# A nanobody against corrinoid adenosyltransferase

The target is corrinoid adenosyltransferase from the Microgenomates group.

Target sequence: MSIYTKTGDKGMTSIFGGKRVPKSAIQIEAIGAVDEASSFLGFALGAEVDKTTRKRLSDIQHDLYQLMGYLAGVKLQDKELMARVSFLEKEIDCMEKALPKLTRFILPQGSEASVRLHLARVAVRRAERQVVHFLKNSQEKLAGSATILQYLNRLSDYLFVLARTFNRGEKIT

Starting nanobody, numbered sequentially: QVQLVESGGGLVQAGGSLRLSCAASGSVFDILVMGWYRQAPGKQRELVAAIINERRIVYADSVKGRFTLSRDNAKNTVYLQMNSLKPEDTAVYYCNVYIGSEYWGQGTQVTVSS

Here is the predicted structure of the unmutated complex.
């Protein structure tokens, strides 16, 4: 898989002031940020987590692999990705229904699993920003691009709520 | 696809105890949440206790220290030990299970006489 275009001038972004920036550099940064987020999920899998959580995090790593493919130019099936967004939303709703309501910020600390999930969460938030940057600098309309951002945003929410379930209570600020 | 079998309700005097049980069967795997809600006449259904991820246990403030939730993972069964029962605990108790979708039991009546 080539990260770079075959035609340098056709693959360059135009910027104000006449200076050119390689489009492949922005693309590589976005893919790398998603890859980093997946690696932090792998780090969370190294902690003591229940069987259900293991399956969820593995499924999410597969989702992120597909997203890296999409960012590299592979056509992603929008309906399948939307189903994954809906799944995360339902899981969040289910967990939050049972969890104590939050009225204040909480500290990202607690059990080993919780801390590692928070690291993955902030890596996902960073990946979202890099993907926004890439998509805004692309002149091509990528099918499903809005869905990719919805997925990453929802994933960070999911990891936040999941991290809470690995603590016995909240550390309020 | 999922069946919930509830048991253990009934009539008890204030200060007494009951133990509720809810067994999930059928296509049961990847259970995210198991627990109990209750609904008194004229009131909204409220959480009593739940276990999330086989790990985080949450109790309503009104039952903390009196009720104990436990789970037998091999049997996919959740138990609610209800001690020091009060007339205010009188309600229909519903088993609640999430396995990709939300499932509810038929409900079991708990009546605490004064």
């Amino acid at each position: 898989m080539s990260i770079y275009t075959k035609t340098g001038d056709k693959g360059m972004t135009s910027i104000f002031g006449g200076k050119r920036v390689p489009k492949s550099a922005i693309q590589i940064e976005a893919i790398g940020a998603v890859d980093e987020a997946s690696s932090f999920l792998g780090f969370a899998l190294g902690a003591e987590v229940d069987k259900t959580t293991r399956k969820r995090l593995s499924d999410i790593q597969h989702d992120l692999y597909q997203l890296m493919g999409y960012l590299a130019g592979v056509k992603l099936q929008d309906k399948e990705l939307m189903a994954r967004v809906s799944f995360l939303e339902k899981e969040i709703d289910c967990m939050e229904k049972a969890l104590p309501k939050l009225t204040r910020f909480i500290l990202p600390q607690g059990s080993e699993a919780s801390v590692r999930l928070h690291l993955a969460r902030v890596a996902v938030r960073r990946a979202e920003r890099q993907v926004v940057h890439f998509l805004k600098n692309s002149q091509e309309k990528l099918a499903g691009s809005a869905t990719i951002l919805q997925y990453l945003n929802r994933l960070s929410d999911y990891l936040f709520v999941l991290a809470r379930t690995f603590n016995r209570g909240e550390k309020i600020t | 696809q999922v069946q919930l079998v509830e048991s253990g309700g009934g009539l008890v005097q204030a200060g007494g105890s009951l133990r509720l049980s809810c067994a999930a069967s059928g296509s049961v795997f990847d259970i995210l949440v198991m627990g109990w809600y209750r609904q008194a006449p004229g009131k909204q259904r409220e959480l009593v206790a739940a276990i999330i991820n086989e790990r985080r246990i949450v109790y309503a403030d009104s039952v903390k220290g009196r009720f104990t939730l436990s789970r037998d993972n091999a049997k996919n069964t959740v138990y609610l030990q209800m001690n020091s029962l009060k007339p205010e605990d009188t309600a229909v108790y519903y088993c609640n299970v999430y396995i990709g979708s939300e499932y509810w039991g038929q409900g079991t009546q708990v009546t605490v006489s004064s």

All structures and binding effects described here are predicted by computation, and none has been measured.

## Side chains across the three CDRs

How is binding affected by I52→L in the binder's CDR2? It isn't, really, according to the prediction. Leucine lies against the same target residues as isoleucine: M95, A98, L99 and T165. This largely hydrophobic patch seems to accept either shape, and the parent keeps I52.

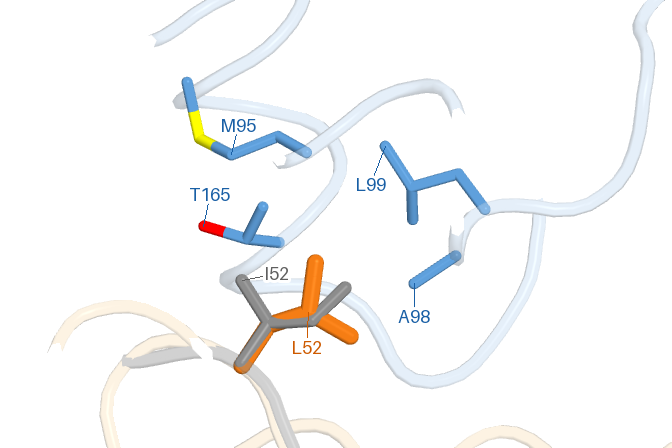
I52→L beside target M95, A98, L99 and T165, with the old side chain gray, the new one orange and the target's residues blue. Each close-up shows one of several predicted models, with close polar atoms joined by dashes; a bond that most other predictions lack is treated as absent in the text.

How would Y98→L in CDR3 change the interaction with the target? It is predicted to weaken it greatly. The parent's tyrosine rests on target C94, whereas the variant finds no reliable binding position. Leucine may be a poor substitute for the broad ring or its hydroxyl, so Y98 stays.

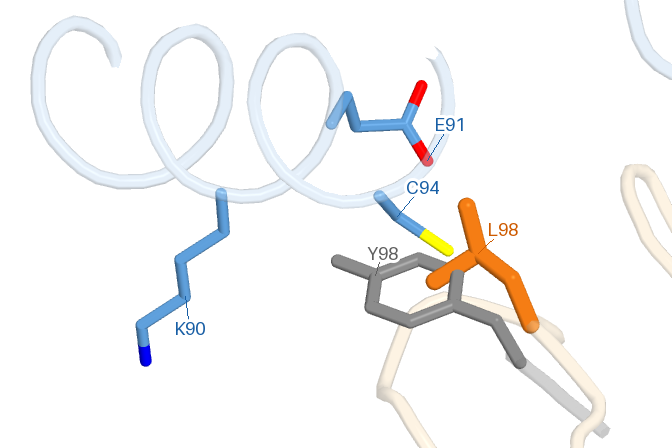
Y98→L near target K90, E91 and C94.

What is the verdict on V33→W in CDR1? Highly detrimental, as modelled. Valine also touches target C94, and with tryptophan in its place no convincing complex forms. The double ring probably needs more room than this spot offers, and V33 is retained.

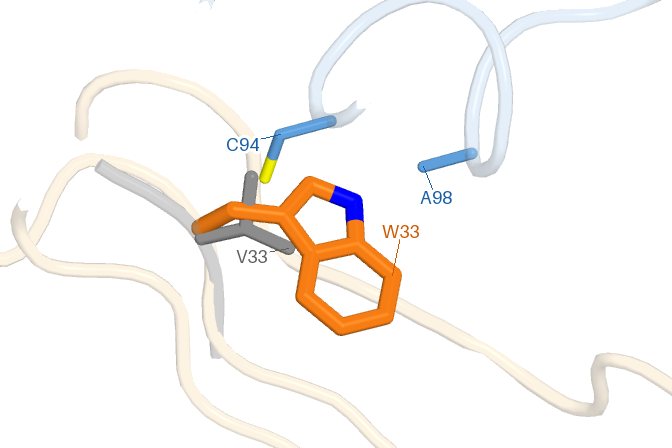
V33→W near target C94 and A98, with the variant laid onto the parent's pose.

## The tip of CDR2

Is the R55→Y variant a stronger or weaker binder than the parent? Stronger, by prediction. Arginine contacts only target F166, while tyrosine covers both F166 and N167. A flat aromatic ring plausibly fits this end of the target helix better than a flexible, charged chain. This variant becomes the parent.

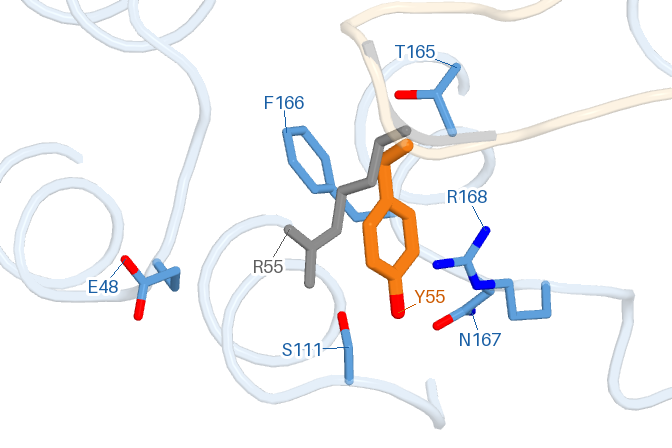
R55→Y among target E48, S111, T165, F166, N167 and R168.

How does N53→L alter the way the binder recognises the target? Predicted recognition worsens sharply. The binder's N53 hydrogen-bonds to target T165 and leans on F166, but the leucine variant cannot be placed with confidence. Leucine is similar in size and has no polar group, suggesting that the hydrogen bond matters. N53 remains.

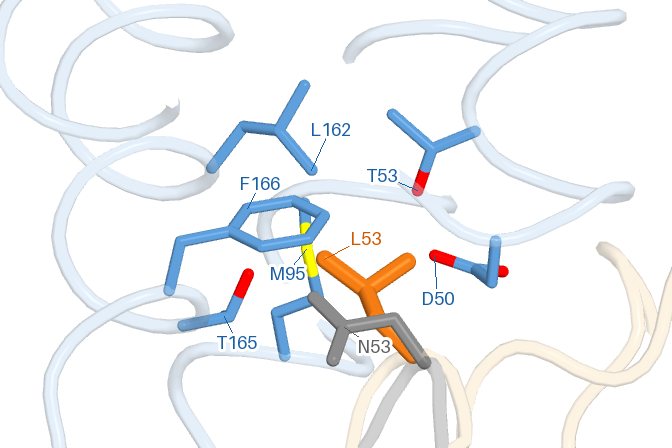
N53→L, laid onto the parent's pose, near target D50, T53, M95, L162, T165 and F166.

How is binding affected by Y55→V? Negatively, in the model. Valine still touches target F166 but no longer reaches N167. The binder's I52 also loses target M95, and its N53 loses F166. The shorter side chain seems to support the loop less well, so the parent keeps tyrosine.

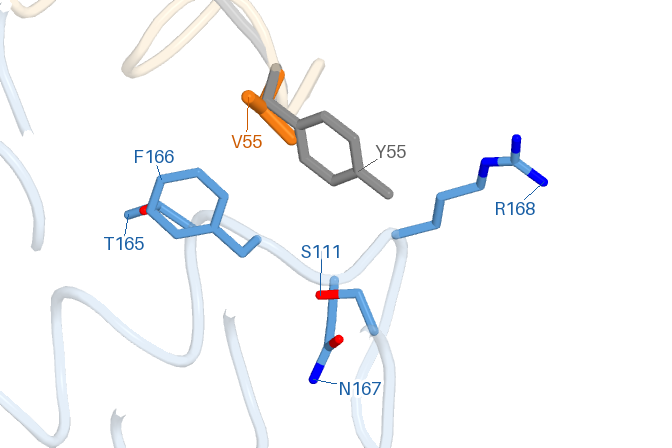
Y55→V beside target S111, T165, F166, N167 and R168.

## CDR3 and CDR1

How would I99→T in CDR3 change the interaction? It is expected to strengthen it. Isoleucine has no lasting contact with the target, while T99 hydrogen-bonds to target R56 through its backbone. Elsewhere, binder L32 gains target T52, and binder N53 adds packing and a hydrogen bond to the backbone of T165. Binder D30 and V33 lose their contacts with target K55 and C94, respectively.

Because the new bond at position 99 doesn't use the side chain, the benefit may come from a small shift in how the loops sit. T99 is carried forward.

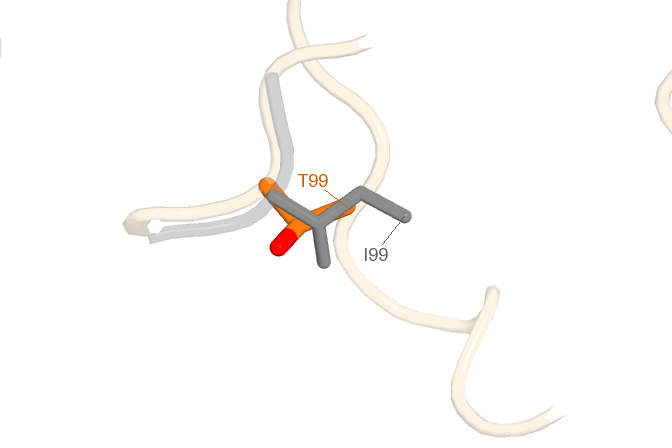
I99→T, with no target residue close enough to be drawn.

And the verdict on D30→N in CDR1? Neutral, as computed. Aspartate only grazes target T52, K55 and R56, and asparagine similarly brushes T52 and R56. With so little contact in this parent, the negative charge appears to contribute little. D30 stays.

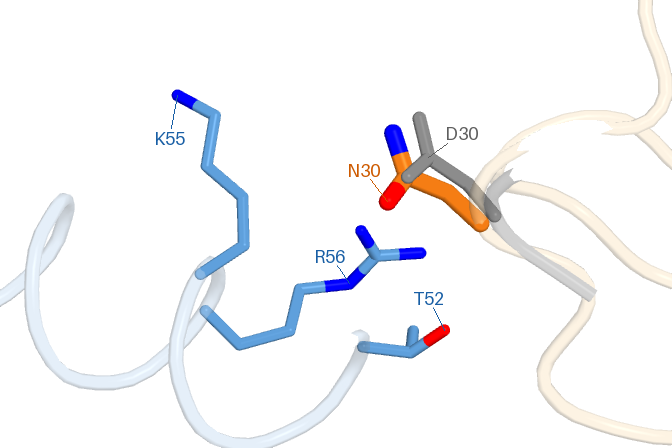
D30→N near target T52, K55 and R56.

Does E102→K in CDR3 make a stronger or weaker binder than the parent? A far weaker one, the prediction says. Glutamate forms a salt bridge with target K97, and the lysine variant has no dependable docking position. Reversing the charge removes that attraction and would bring two positive groups together, which likely explains the loss. E102 is kept.

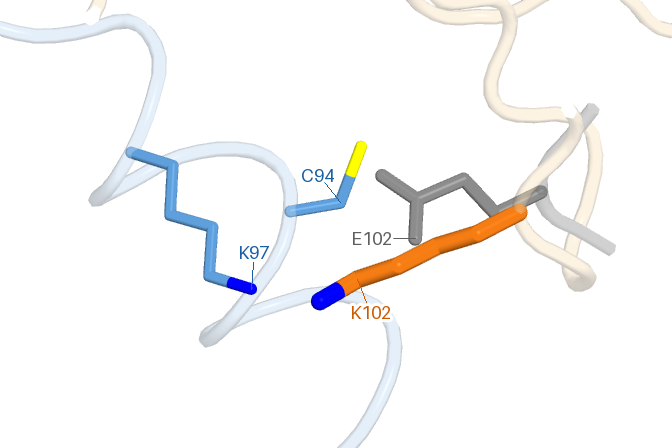
E102→K beside target C94 and K97.

## Along CDR2

How does Y55→S alter recognition of the target? It becomes much worse in the model. In the current parent, tyrosine spreads across target F166, N167 and R168, while serine yields no credible complex. Together with the valine variant, this suggests that the position needs a side chain with substantial surface. Y55 stays.

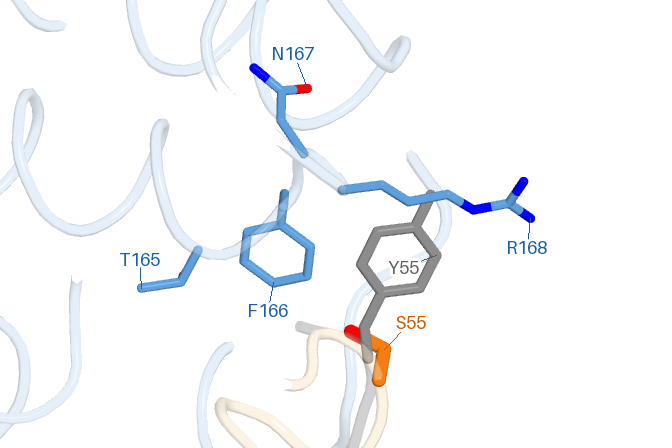
Y55→S, laid onto the parent's pose, near target T165, F166, N167 and R168.

How is binding affected by V58→T? Positively, by prediction. Valine sits against target A98 and P100. Threonine keeps both contacts, adds L99 and hydrogen-bonds to the backbone of A98. Binder Y37 also gains a hydrogen bond to the backbone of target K97, and binder A50 meets target A98.

Threonine has nearly the shape of valine, so it probably preserves the fit while offering a hydroxyl to the backbone exposed where the target helix ends. This variant is the new parent.

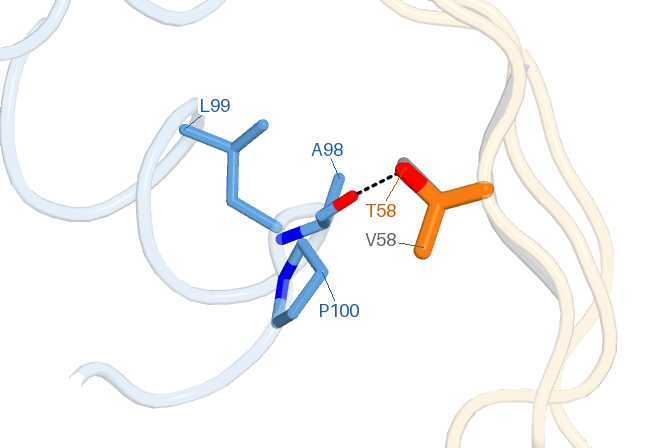
V58→T against target A98, L99 and P100.

How would N53→G change the interaction? It is modelled to weaken it severely. Asparagine makes hydrogen bonds to target T165, including its backbone, and nestles against T165 and F166. Glycine only skims target D50. Binder Y55 comes away from F166 and N167, and binder I31 loses its backbone hydrogen bond to target T52.

New contacts, including a salt bridge from binder R56 to target D50, evidently don't compensate. As with leucine, losing the amide seems to remove an anchor for CDR2, so N53 is retained.

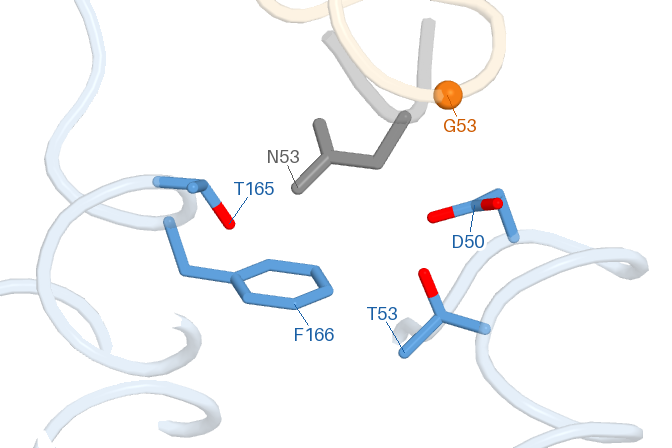
N53→G near target D50, T53, T165 and F166.

What is the verdict on T58→F? Strongly detrimental, as predicted. Threonine bonds to the backbone of target A98 and fits against A98, L99 and P100, whereas the phenylalanine variant has no trustworthy pose. The ring cannot make that bond and is probably too large, given that valine is tolerated without a hydroxyl. T58 remains.

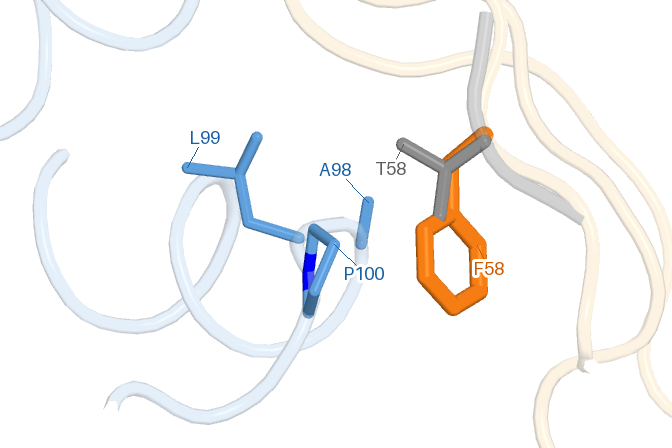
T58→F, laid onto the parent's pose, beside target A98, L99 and P100.

## CDR1 and the flank of CDR2

Is the L32→V variant, changed in CDR1, a stronger or weaker binder than the parent? It is computed to be stronger. Leucine touches target T52 and M95, while valine touches only M95. However, binder D30 now forms salt bridges with target K55 and R56, and binder V33 joins in on M95.

The smaller side chain may let CDR1 settle into a better position, outweighing the contacts that binder I31, Y37 and A50 give up. V32 passes into the parent.

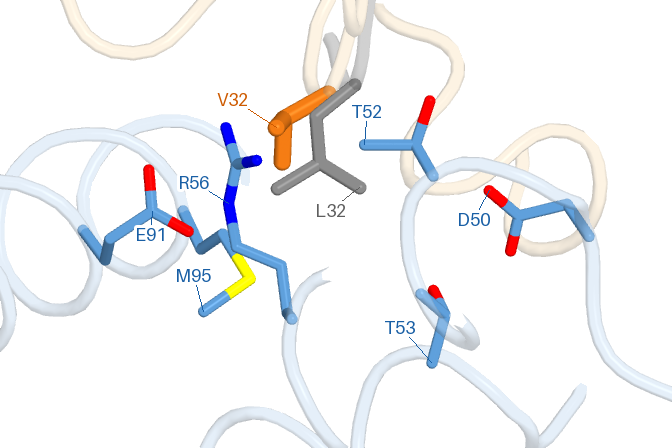
L32→V among target D50, T52, T53, R56, E91 and M95.

How does T58→Y in CDR2 alter recognition? Predicted recognition deteriorates badly. Threonine bonds to the backbone of target A98 and touches L99, but tyrosine gives no well-defined complex. Its hydroxyl sits at the far end of a bulky ring, so it is unlikely to replace threonine's in this apparently tight space. T58 stays.

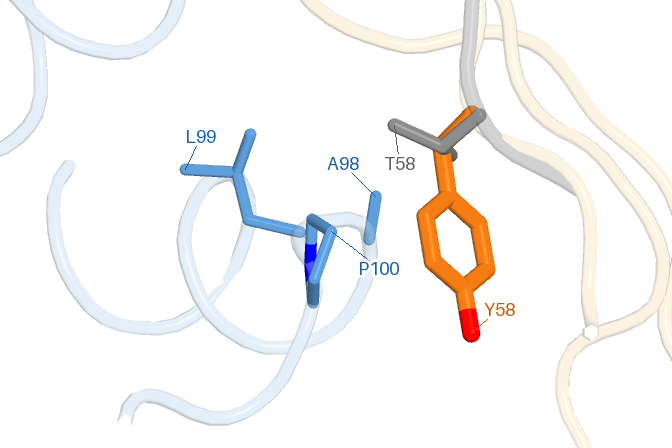
T58→Y, laid onto the parent's pose, beside target A98, L99 and P100.

## The whole interface

The best design carries L32→V + R55→Y + V58→T + I99→T. It is predicted to bind far better than the starting nanobody, and its interface is modelled with confidence.

Final sequence: QVQLVESGGGLVQAGGSLRLSCAASGSVFDIVVMGWYRQAPGKQRELVAAIINEYRITYADSVKGRFTLSRDNAKNTVYLQMNSLKPEDTAVYYCNVYTGSEYWGQGTQVTVSS

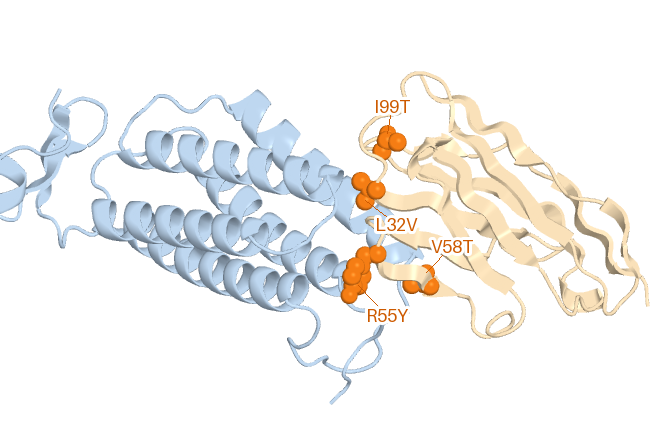
The final complex, with the target pale blue, the binder pale orange and the side chains that differ from the start as orange spheres.

What does this target want from a binder? The predictions favor compact hydrophobic side chains over target M95, A98 and L99: valine at binder positions 32 and 33, and isoleucine or leucine at 52. In CDR2, they favor N53 for hydrogen bonding to target T165, a broad tyrosine at 55 across F166 to R168, and a small threonine at 58 to meet the backbone of A98.

In CDR3, they favor Y98, which in the final model lies on target K90, E91 and C94 and hydrogen-bonds to E91, along with threonine over isoleucine at 99. Complementary charges surround these contacts. Binder E102 pairs with target K97, binder D30 with target K55 and R56, and binder R56 with target E170, although that arginine was never swapped.

The predictions argue against bulky rings at binder positions 33 and 58, small side chains at 55, loss of the amide at 53, leucine at 98 and a positive charge at 102.